The target is a lipoyl-binding domain-containing protein from Bacillaceae.

Target sequence: MIQETHTITSPCKGIIEKVLITEDSYVYEWEKLFFIKTSEGNMEEISVGASGTITSLRIKEGDFVSTESILALLKDDLLITGSD

Starting nanobody, numbered sequentially along the chain: QLQLQESGPGLVKPSETLSLTCTVSGGSISNSKYYWGWIRQPPGKGLEWIGHIKSSGSTLYNPSLENRVTISVDTSKNQFSLKLSSVTAADTAVYYCARGDVFHFSSSGSSFDYRGQGTLVTVSS

In silico complex, binder last:
Amino acid sequence: MIQETHTITSPCKGIIEKVLITEDSYVYEWEKLFFIKTSEGNMEEISVGASGTITSLRIKEGDFVSTESILALLKDDLLITGSD
Amino acid sequence: QLQLQESGPGLVKPSETLSLTCTVSGGSISNSKYYWGWIRQPPGKGLEWIGHIKSSGSTLYNPSLENRVTISVDTSKNQFSLKLSSVTAADTAVYYCARGDVFHFSSSGSSFDYRGQGTLVTVSS
């Protein structure tokens, strides 16, 4: 079984300040996905180095997150082995 | 066992180009799970993310520096590099090369999981 769903996790602790994506939206490599305000007051821009479709959005604006909190699930849009 | 080693001149004249190379050992720069980046720390200040690159050539740069930054990868040498043009004294800092997971990026540079020991670059006439 080939699994192509990736977990996008928070690299920092803070409050979700902005969510730039929705479930089922397509995202591009290095596209800004979230803004997280840290306890130190810094604004962290969250992105990933892969493209594909957001299959699940696990947080909303105002949520507290910690390092490794699940933010979203991403299905790669790479050509699936044995499929068109 | 992964090691990242910065190399390059420690002294650069104003208006010239700062050029550094990071040599990766104990791992492959071509591994698509990772991106490879540069961060710096000016004296007495916090860390600043400069930019990063995947072995595919895909880059992302700090908007405050993007006009002056080029990051390149040489997969045959297992190296990646930084060029920062038109330097001023404000570019004096300890420069670190670093690795991060492509699914775990934040603009502060806090998401890198390995970094080198750093190299001081002083911009001075």

None of these binders has been made or assayed; all structures and binding effects are predictions.

## Mutant 1

Ser58Pro, Phe103Met and Ser108Ile alter the binder together. Originally, Ser58 in CDR2 hydrogen-bonds to target Glu29 and Trp30. In CDR3, Phe103 rests against target His6, Val48, Ala50 and Leu74, and Ser108 hydrogen-bonds to target Glu44.

Carrying these substitutions, the binder is predicted to attach less firmly, so the starting design stays. The mutant cannot be placed reliably on the target, and no single substitution can be blamed.

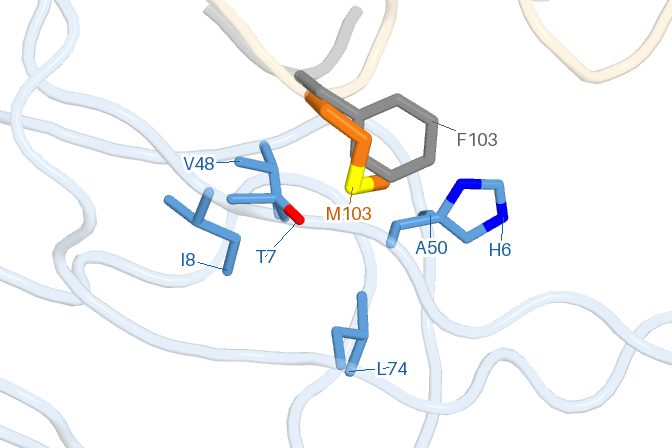
Phe103Met, with the old side chain gray, the new one orange, and target residues including His6, Val48, Ala50 and Leu74 blue. In every panel, a dashed line is a polar contact in that particular model; the description keeps to bonds found in a majority of the models.

## Mutant 2

His104Arg replaces a CDR3 histidine that hydrogen-bonds to target Thr9 and lies against Pro11.

The modelled complex is far tighter than the starting one, and this becomes the best design so far. Arginine keeps the hydrogen bond and stretches along target Thr9, Ser10 and Pro11. Binder Phe103 gains a backbone hydrogen bond to target Thr9, while binder Ser107 loses some contact with target Glu45. The longer side chain probably seats the loop better.

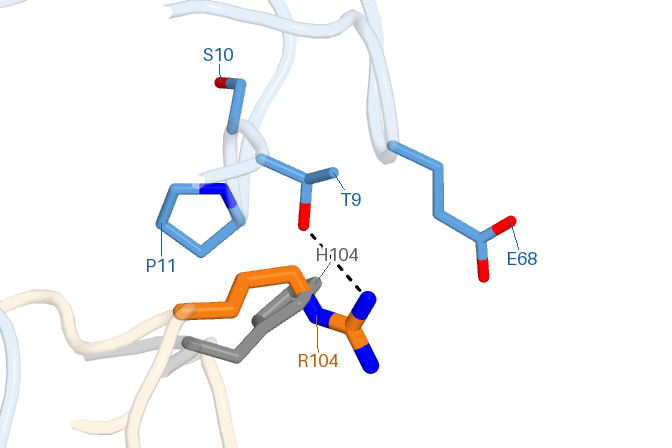
His104Arg beside target Thr9, Ser10, Pro11 and Glu68.

## Mutant 3

Ser110Lys changes a CDR3 serine that only grazes target Pro11 and Glu44.

With lysine installed, the nanobody is expected to prove a roughly equivalent binder, and serine stays. The lysine merely brushes target Glu40, so its charge probably remains largely in solvent.

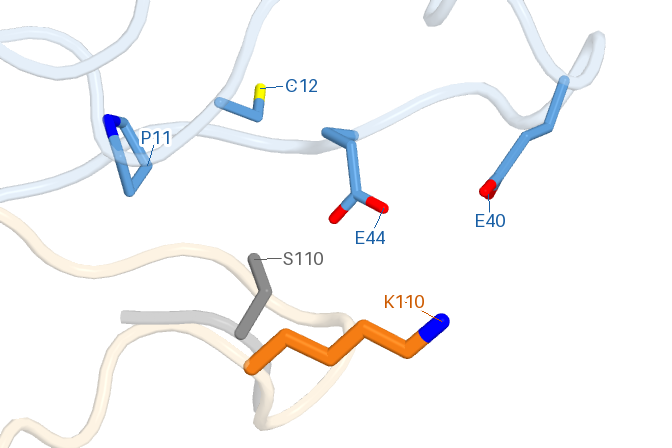
Ser110Lys with target Pro11, Cys12, Glu40 and Glu44.

## Mutant 4

Lys54Arg alters a CDR2 lysine that forms a salt bridge with target Glu29, leans on Trp30 and hydrogen-bonds to the Gly49 backbone.

Given this substitution, the mutant is expected to fall far short of the best design so far in binding, and lysine is retained. Arginine preserves these interactions and adds packing against target Gly49, so the contacts do not explain the loss. Its broad guanidinium group may fit poorly where a compact amine sits comfortably.

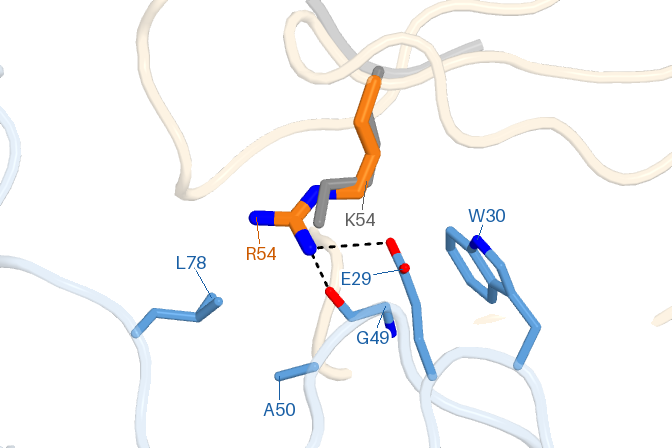
Lys54Arg among target Glu29, Trp30, Gly49 and Ala50.

## Mutant 5

His52Val replaces a CDR2 histidine lying against target Trp30.

Carrying valine, the binder is predicted to attach more firmly, and the substitution is kept. Valine still meets target Trp30, and binder Lys54 now also presses against target Gly49. A small nonpolar group may suit the indole ring better than histidine, whose polar nitrogens are costly to bury.

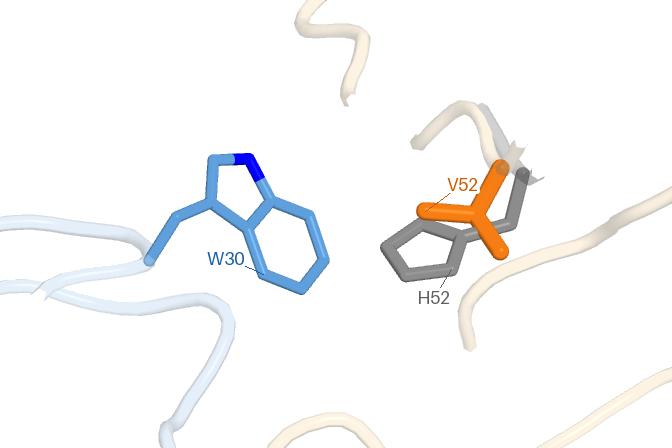
His52Val next to target Trp30.

## Mutant 6

Phe105Lys changes a CDR3 residue that contacts target Trp30 and Ser47 and pairs with the latter through a backbone hydrogen bond.

The resulting complex is computed to be less tight than that of the best design so far, and the mutant is set aside. Lysine keeps the backbone bond and the Trp30 contact but stops packing against Ser47, while binder Arg104 loses contact with target Ser10 and Pro11. A flexible, charged chain probably supports the loop less well.

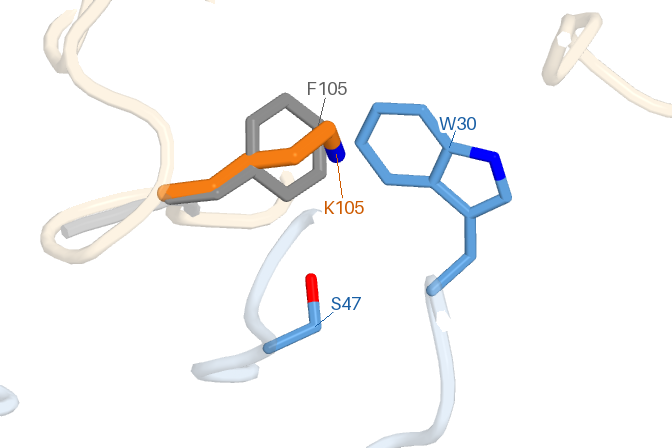
Phe105Lys with target Trp30 and Ser47.

## Mutant 7

Phe105Trp enlarges the same ring, which sits against target Trp30 and Ser47.

With tryptophan installed, the nanobody is predicted to be an inferior binder, and the change is dropped. The position's contacts persist, and binder Ser107 and Ser108 even gain hydrogen bonds to target Glu45 and Glu44, respectively. The contacts leave the result unexplained, though excess bulk is a possibility.

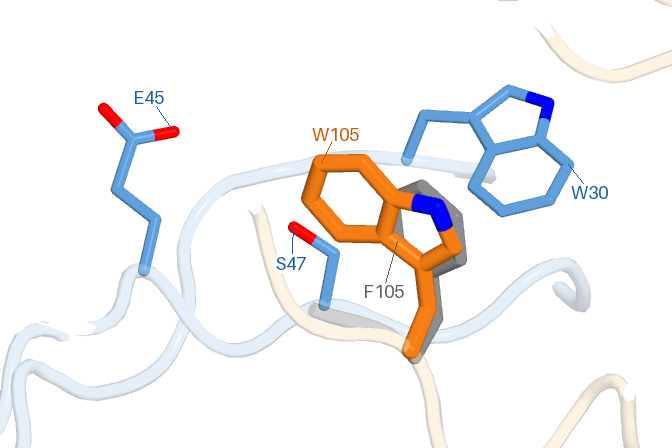
Phe105Trp with target Trp30, Glu45 and Ser47.

## Mutant 8

Tyr35Met, Phe105Val and Ser106Gly arrive together. Tyr35 in CDR1 touches target Trp30, Phe105 meets target Trp30 and Ser47, and Ser106 in CDR3 touches target Pro11 and hydrogen-bonds to Glu44.

Given these substitutions, the mutant is expected to surpass the best design so far in binding, and all three are carried forward. Met35 keeps the Trp30 contact, Val105 adds target Val48 to its position's partners, and Gly106 makes only glancing contacts. Binder Ser107 gains hydrogen bonds to target Glu44 and Glu45, while binder Lys54 stops packing against target Gly49. Smaller residues may let CDR3 settle closer, but this mutant cannot apportion the credit.

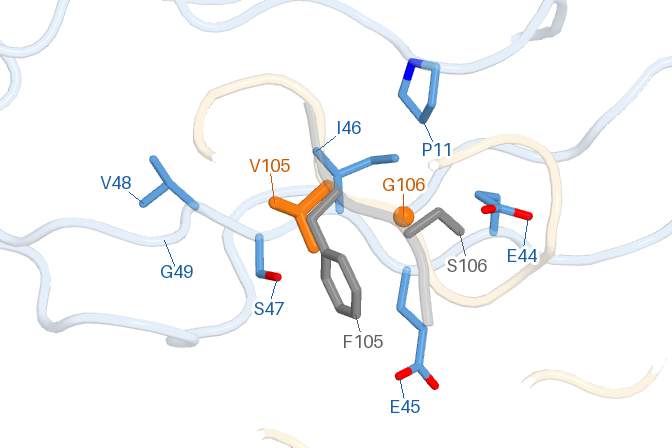
Phe105Val and Ser106Gly with target Pro11 and the stretch from Glu44 to Gly49.

## Mutant 9

Arg104Gly accompanies the reversions Val105Phe and Gly106Ser. In the best design so far, Arg104 lies along target Ser10 and Pro11 and now forms a salt bridge with Glu68. Val105 meets target Trp30, Ser47 and Val48, and Gly106 skims the surface.

The modelled complex is far less tight, and none of the changes is kept. Ser106 regains its bond to target Glu44, but the salt bridge disappears, and binder positions 103 and 105 lose their packing against target Val48. Removing arginine plausibly contributes, although its effect is not isolated.

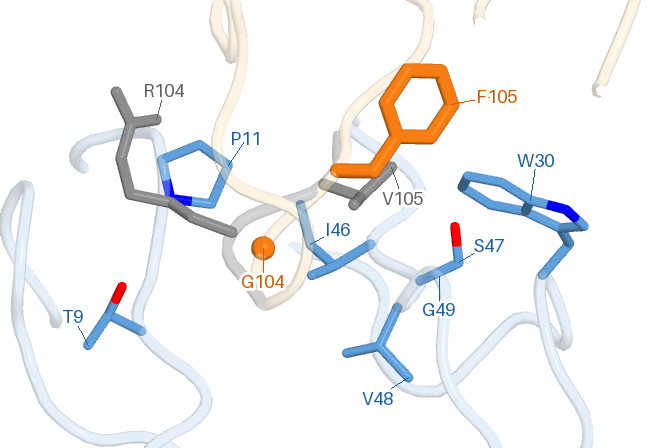
Val105Phe and Arg104Gly with target Thr9, Pro11, Trp30, Ser47 and Val48.

## Mutant 10

This mutant combines Lys54Met, Val102Ile and Val105Arg. Lys54 engages target Glu29, Trp30 and Gly49; Val102 in CDR3 touches target Gly49 and pairs with its backbone; Val105 contacts target Trp30, Ser47 and Val48.

Carrying all three, the binder is predicted to attach much less firmly, so they are discarded. Met54 retains only the Trp30 contact, Ile102 behaves like valine, and Arg105 loses Val48 while gaining a hydrogen bond to Ser47. Methionine can supply neither lysine's salt bridge nor its hydrogen bond, which is probably part of the cost.

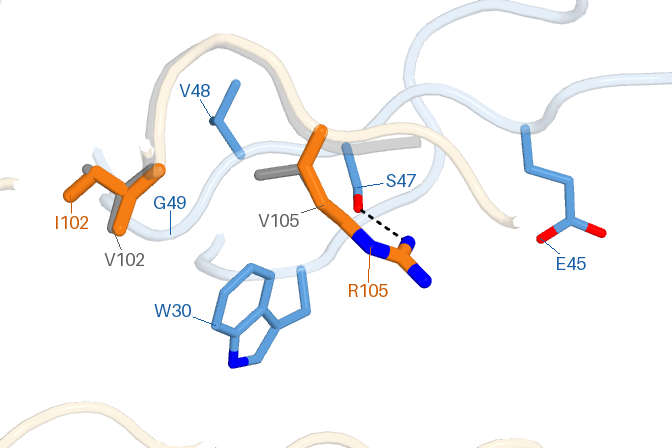
Val105Arg and Val102Ile with target Trp30, Ser47, Val48 and Gly49.

## Mutant 11

Arg104Leu puts a nonpolar side chain where arginine meets target Ser10, Pro11 and Glu68.

This complex is computed to be far weaker than that of the best design so far, and arginine stays. Leucine holds only Pro11. Hydrogen bonds also vanish between binder Phe103 and target Thr9, and between binder Ser110 and target Glu44. Arginine's reach and polar tip seem to matter both directly and in positioning its neighbors.

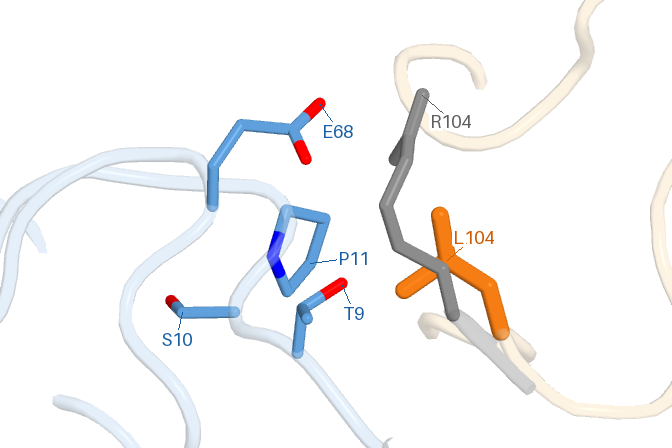
Arg104Leu beside target Thr9, Ser10, Pro11 and Glu68.

## Mutant 12

Lys54Arg, Ser58Ala and Leu60Asp all fall in CDR2. Each original residue contacts target Trp30, and Lys54 and Ser58 also bond to target Glu29.

With these installed, the nanobody is expected to prove a greatly inferior binder, and the set is dropped. Arg54 keeps lysine's partners, Ala58 loses serine's hydrogen bonds, and Asp60 places a carboxylate against Trp30. Lys54Arg, already costly alone, may account for much of the decline; the shares of the others are unknown.

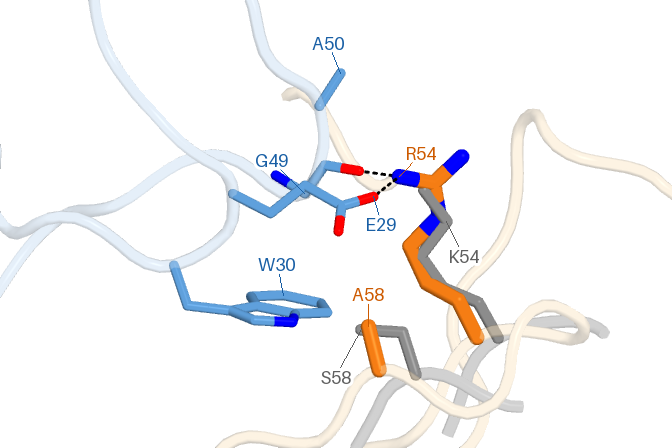
Lys54Arg and Ser58Ala with target Glu29, Trp30, Gly49 and Ala50.

## Mutant 13

Phe103Tyr adds a hydroxyl to the CDR3 ring that nestles among target His6, Val48, Ala50 and Leu74.

Given tyrosine, the mutant is expected roughly to equal the best design so far in binding, and phenylalanine remains. The ring keeps its contacts and adds hydrogen bonds to target His6 and Asp76, while the backbone of binder Thr59 bonds to target Trp30. The new bonds may only repay the cost of stripping water from the polar groups.

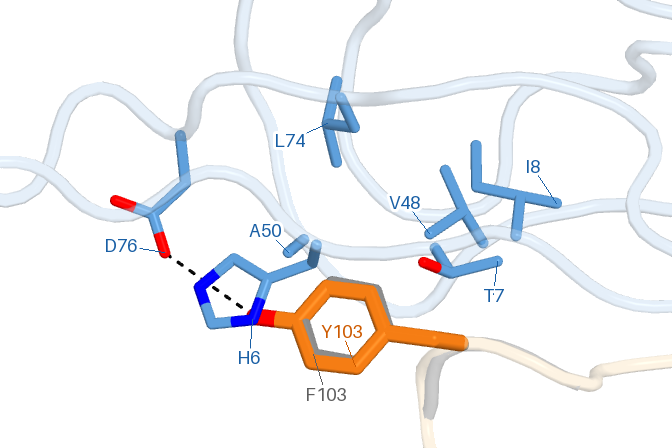
Phe103Tyr among target His6, Val48, Ala50, Leu74 and Asp76.

## Mutant 14

Val105Phe alone restores the original ring where valine contacts target Trp30, Ser47 and Val48.

Carrying phenylalanine, the binder is predicted to attach less firmly, so valine stays. The backbone bond to Ser47 survives, but the ring packs only against Trp30, and binder Phe103 also loses target Val48. This isolates a benefit of valine, whose compact shape probably fits closer to the target's backbone.

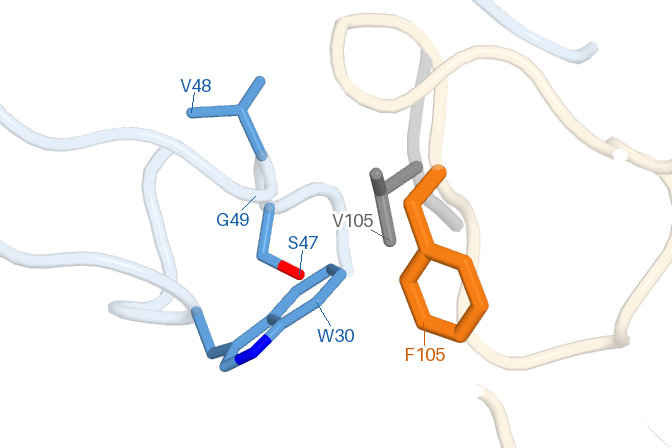
Val105Phe with target Trp30, Ser47, Val48 and Gly49.

## Mutant 15

Lys54Arg, Arg104Gly and Ser110Arg each change the partner of a target glutamate. Lys54 pairs with Glu29, Arg104 pairs with Glu68, and Ser110 by now hydrogen-bonds to Glu44.

The complex is predicted to be far less tight than that of the best design so far, which stands. No dependable arrangement emerges from which to read contacts, but the outcome agrees with the earlier sensitivity of binder positions 54 and 104.

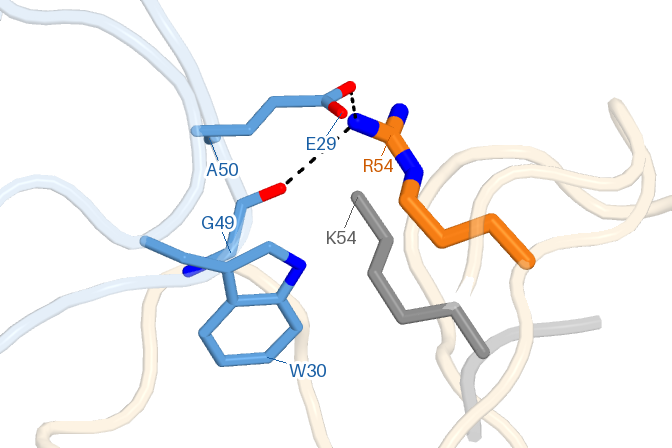
Lys54Arg with target Glu29, Trp30, Gly49 and Ala50.

## Mutant 16

Arg104Phe substitutes an aromatic ring for the side chain spanning target Ser10, Pro11 and Glu68.

With phenylalanine installed, the nanobody is predicted to be a much poorer binder, and arginine is retained. The ring scarcely reaches the target, binder Phe103 loses its backbone bond to target Thr9, and binder Val105 stops packing against target Ser47. Bulk apparently cannot replace a long, flexible, positively charged chain.

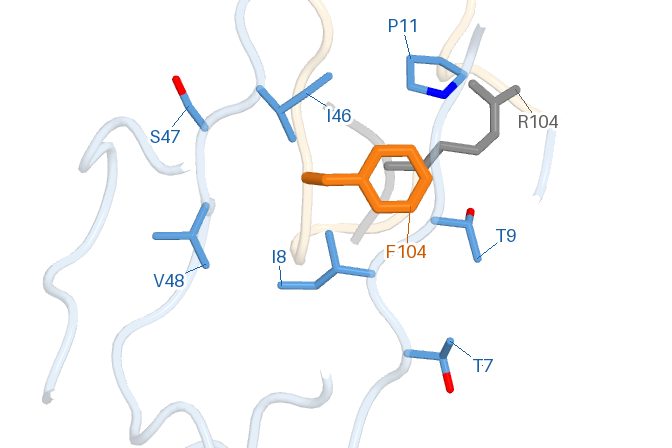
Arg104Phe with target Thr9, Pro11, Ser47 and Val48.

## Mutant 17

Thr59Val exchanges a hydroxyl for a methyl in a CDR2 residue that only brushes target Trp30.

Given valine, the mutant is expected to bind about as well as the best design so far, and threonine stays. The Val59 backbone hydrogen-bonds to Trp30, while binder Ser110 loses its bond to target Glu44. The side chain itself probably contributes little.

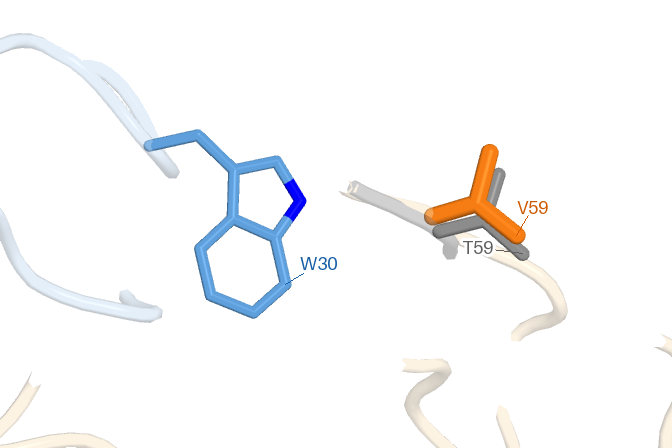
Thr59Val near target Trp30.

## Mutant 18

Ser58Asn lengthens the CDR2 residue that hydrogen-bonds to target Glu29 and Trp30.

Carrying asparagine, the binder is predicted to attach less firmly, and serine is kept. Asparagine bonds to and presses against Glu29 but loses the bond to Trp30; farther away, binder Phe103 loses target Leu74. Serine's short hydroxyl seems better placed to serve both partners.

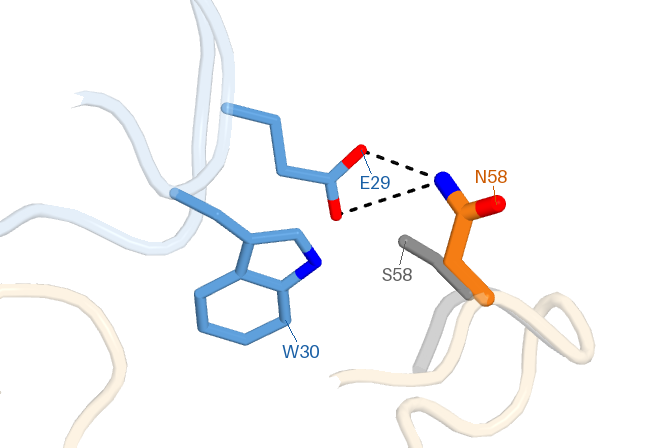
Ser58Asn beside target Glu29 and Trp30.

## Mutant 19

Ser107Ala removes a CDR3 hydroxyl. The serine's backbone hydrogen-bonds to target Glu44 and Glu45, while its side chain rests on Glu45 and bonds to that residue's backbone.

The modelled complex is less tight than that of the best design so far, so serine remains. Alanine keeps only the bond to Glu44, and binder Ser110 loses its own bond to that residue. The hydroxyl probably helps align the loop with the target's strand.

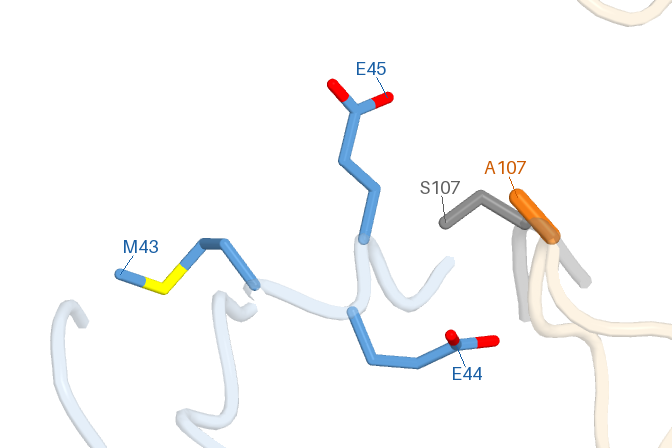
Ser107Ala along target Met43, Glu44 and Glu45.

## The resulting design

The best design overall is mutant 8, which carries Tyr35Met, His52Val, His104Arg, Phe105Val and Ser106Gly. It is predicted to bind far better than the starting nanobody, with a confidently modelled interface.

Final sequence: QLQLQESGPGLVKPSETLSLTCTVSGGSISNSKYMWGWIRQPPGKGLEWIGVIKSSGSTLYNPSLENRVTISVDTSKNQFSLKLSSVTAADTAVYYCARGDVFRVGSSGSSFDYRGQGTLVTVSS

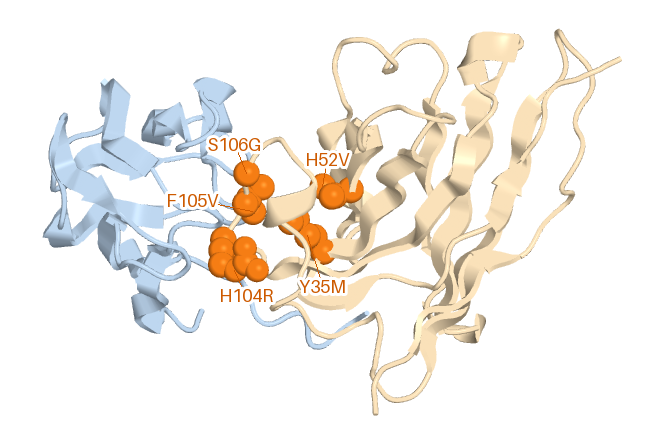
The whole final complex, with the target pale blue, the binder pale orange, and side chains that differ from the start as orange spheres.

## What the target asks of a binder

Around target Trp30, the predictions favor nonpolar binder side chains: valine at 52, accompanied by Met35 and Leu60, whose separate contributions are not isolated. They also favor precisely sized polar partners for target Glu29, namely lysine at 54 and serine at 58. Even the conservative Lys54Arg carries a large predicted penalty.

In CDR3, the strongest preference is for arginine at 104, lying along target Ser10 and Pro11 and reaching Glu68. Phenylalanine and tyrosine serve about equally at 103, against target His6, Val48, Ala50 and Leu74. Compact valine is favored at 105, and serine's hydroxyl at 107. These side chains appear to support backbone pairing of binder residues 102, 103, 105 and 107 with target Gly49, Thr9, Ser47 and Glu45, respectively. Binder positions 59 and 110 tolerate the single substitutions tried.

The predictions argue against nonpolar replacements for Arg104, bulky or positively charged residues at 105, and disturbing Lys54, Ser58 or Ser107. They favor side chains that fit their sites and preserve the backbone pairing over those that simply add contacts.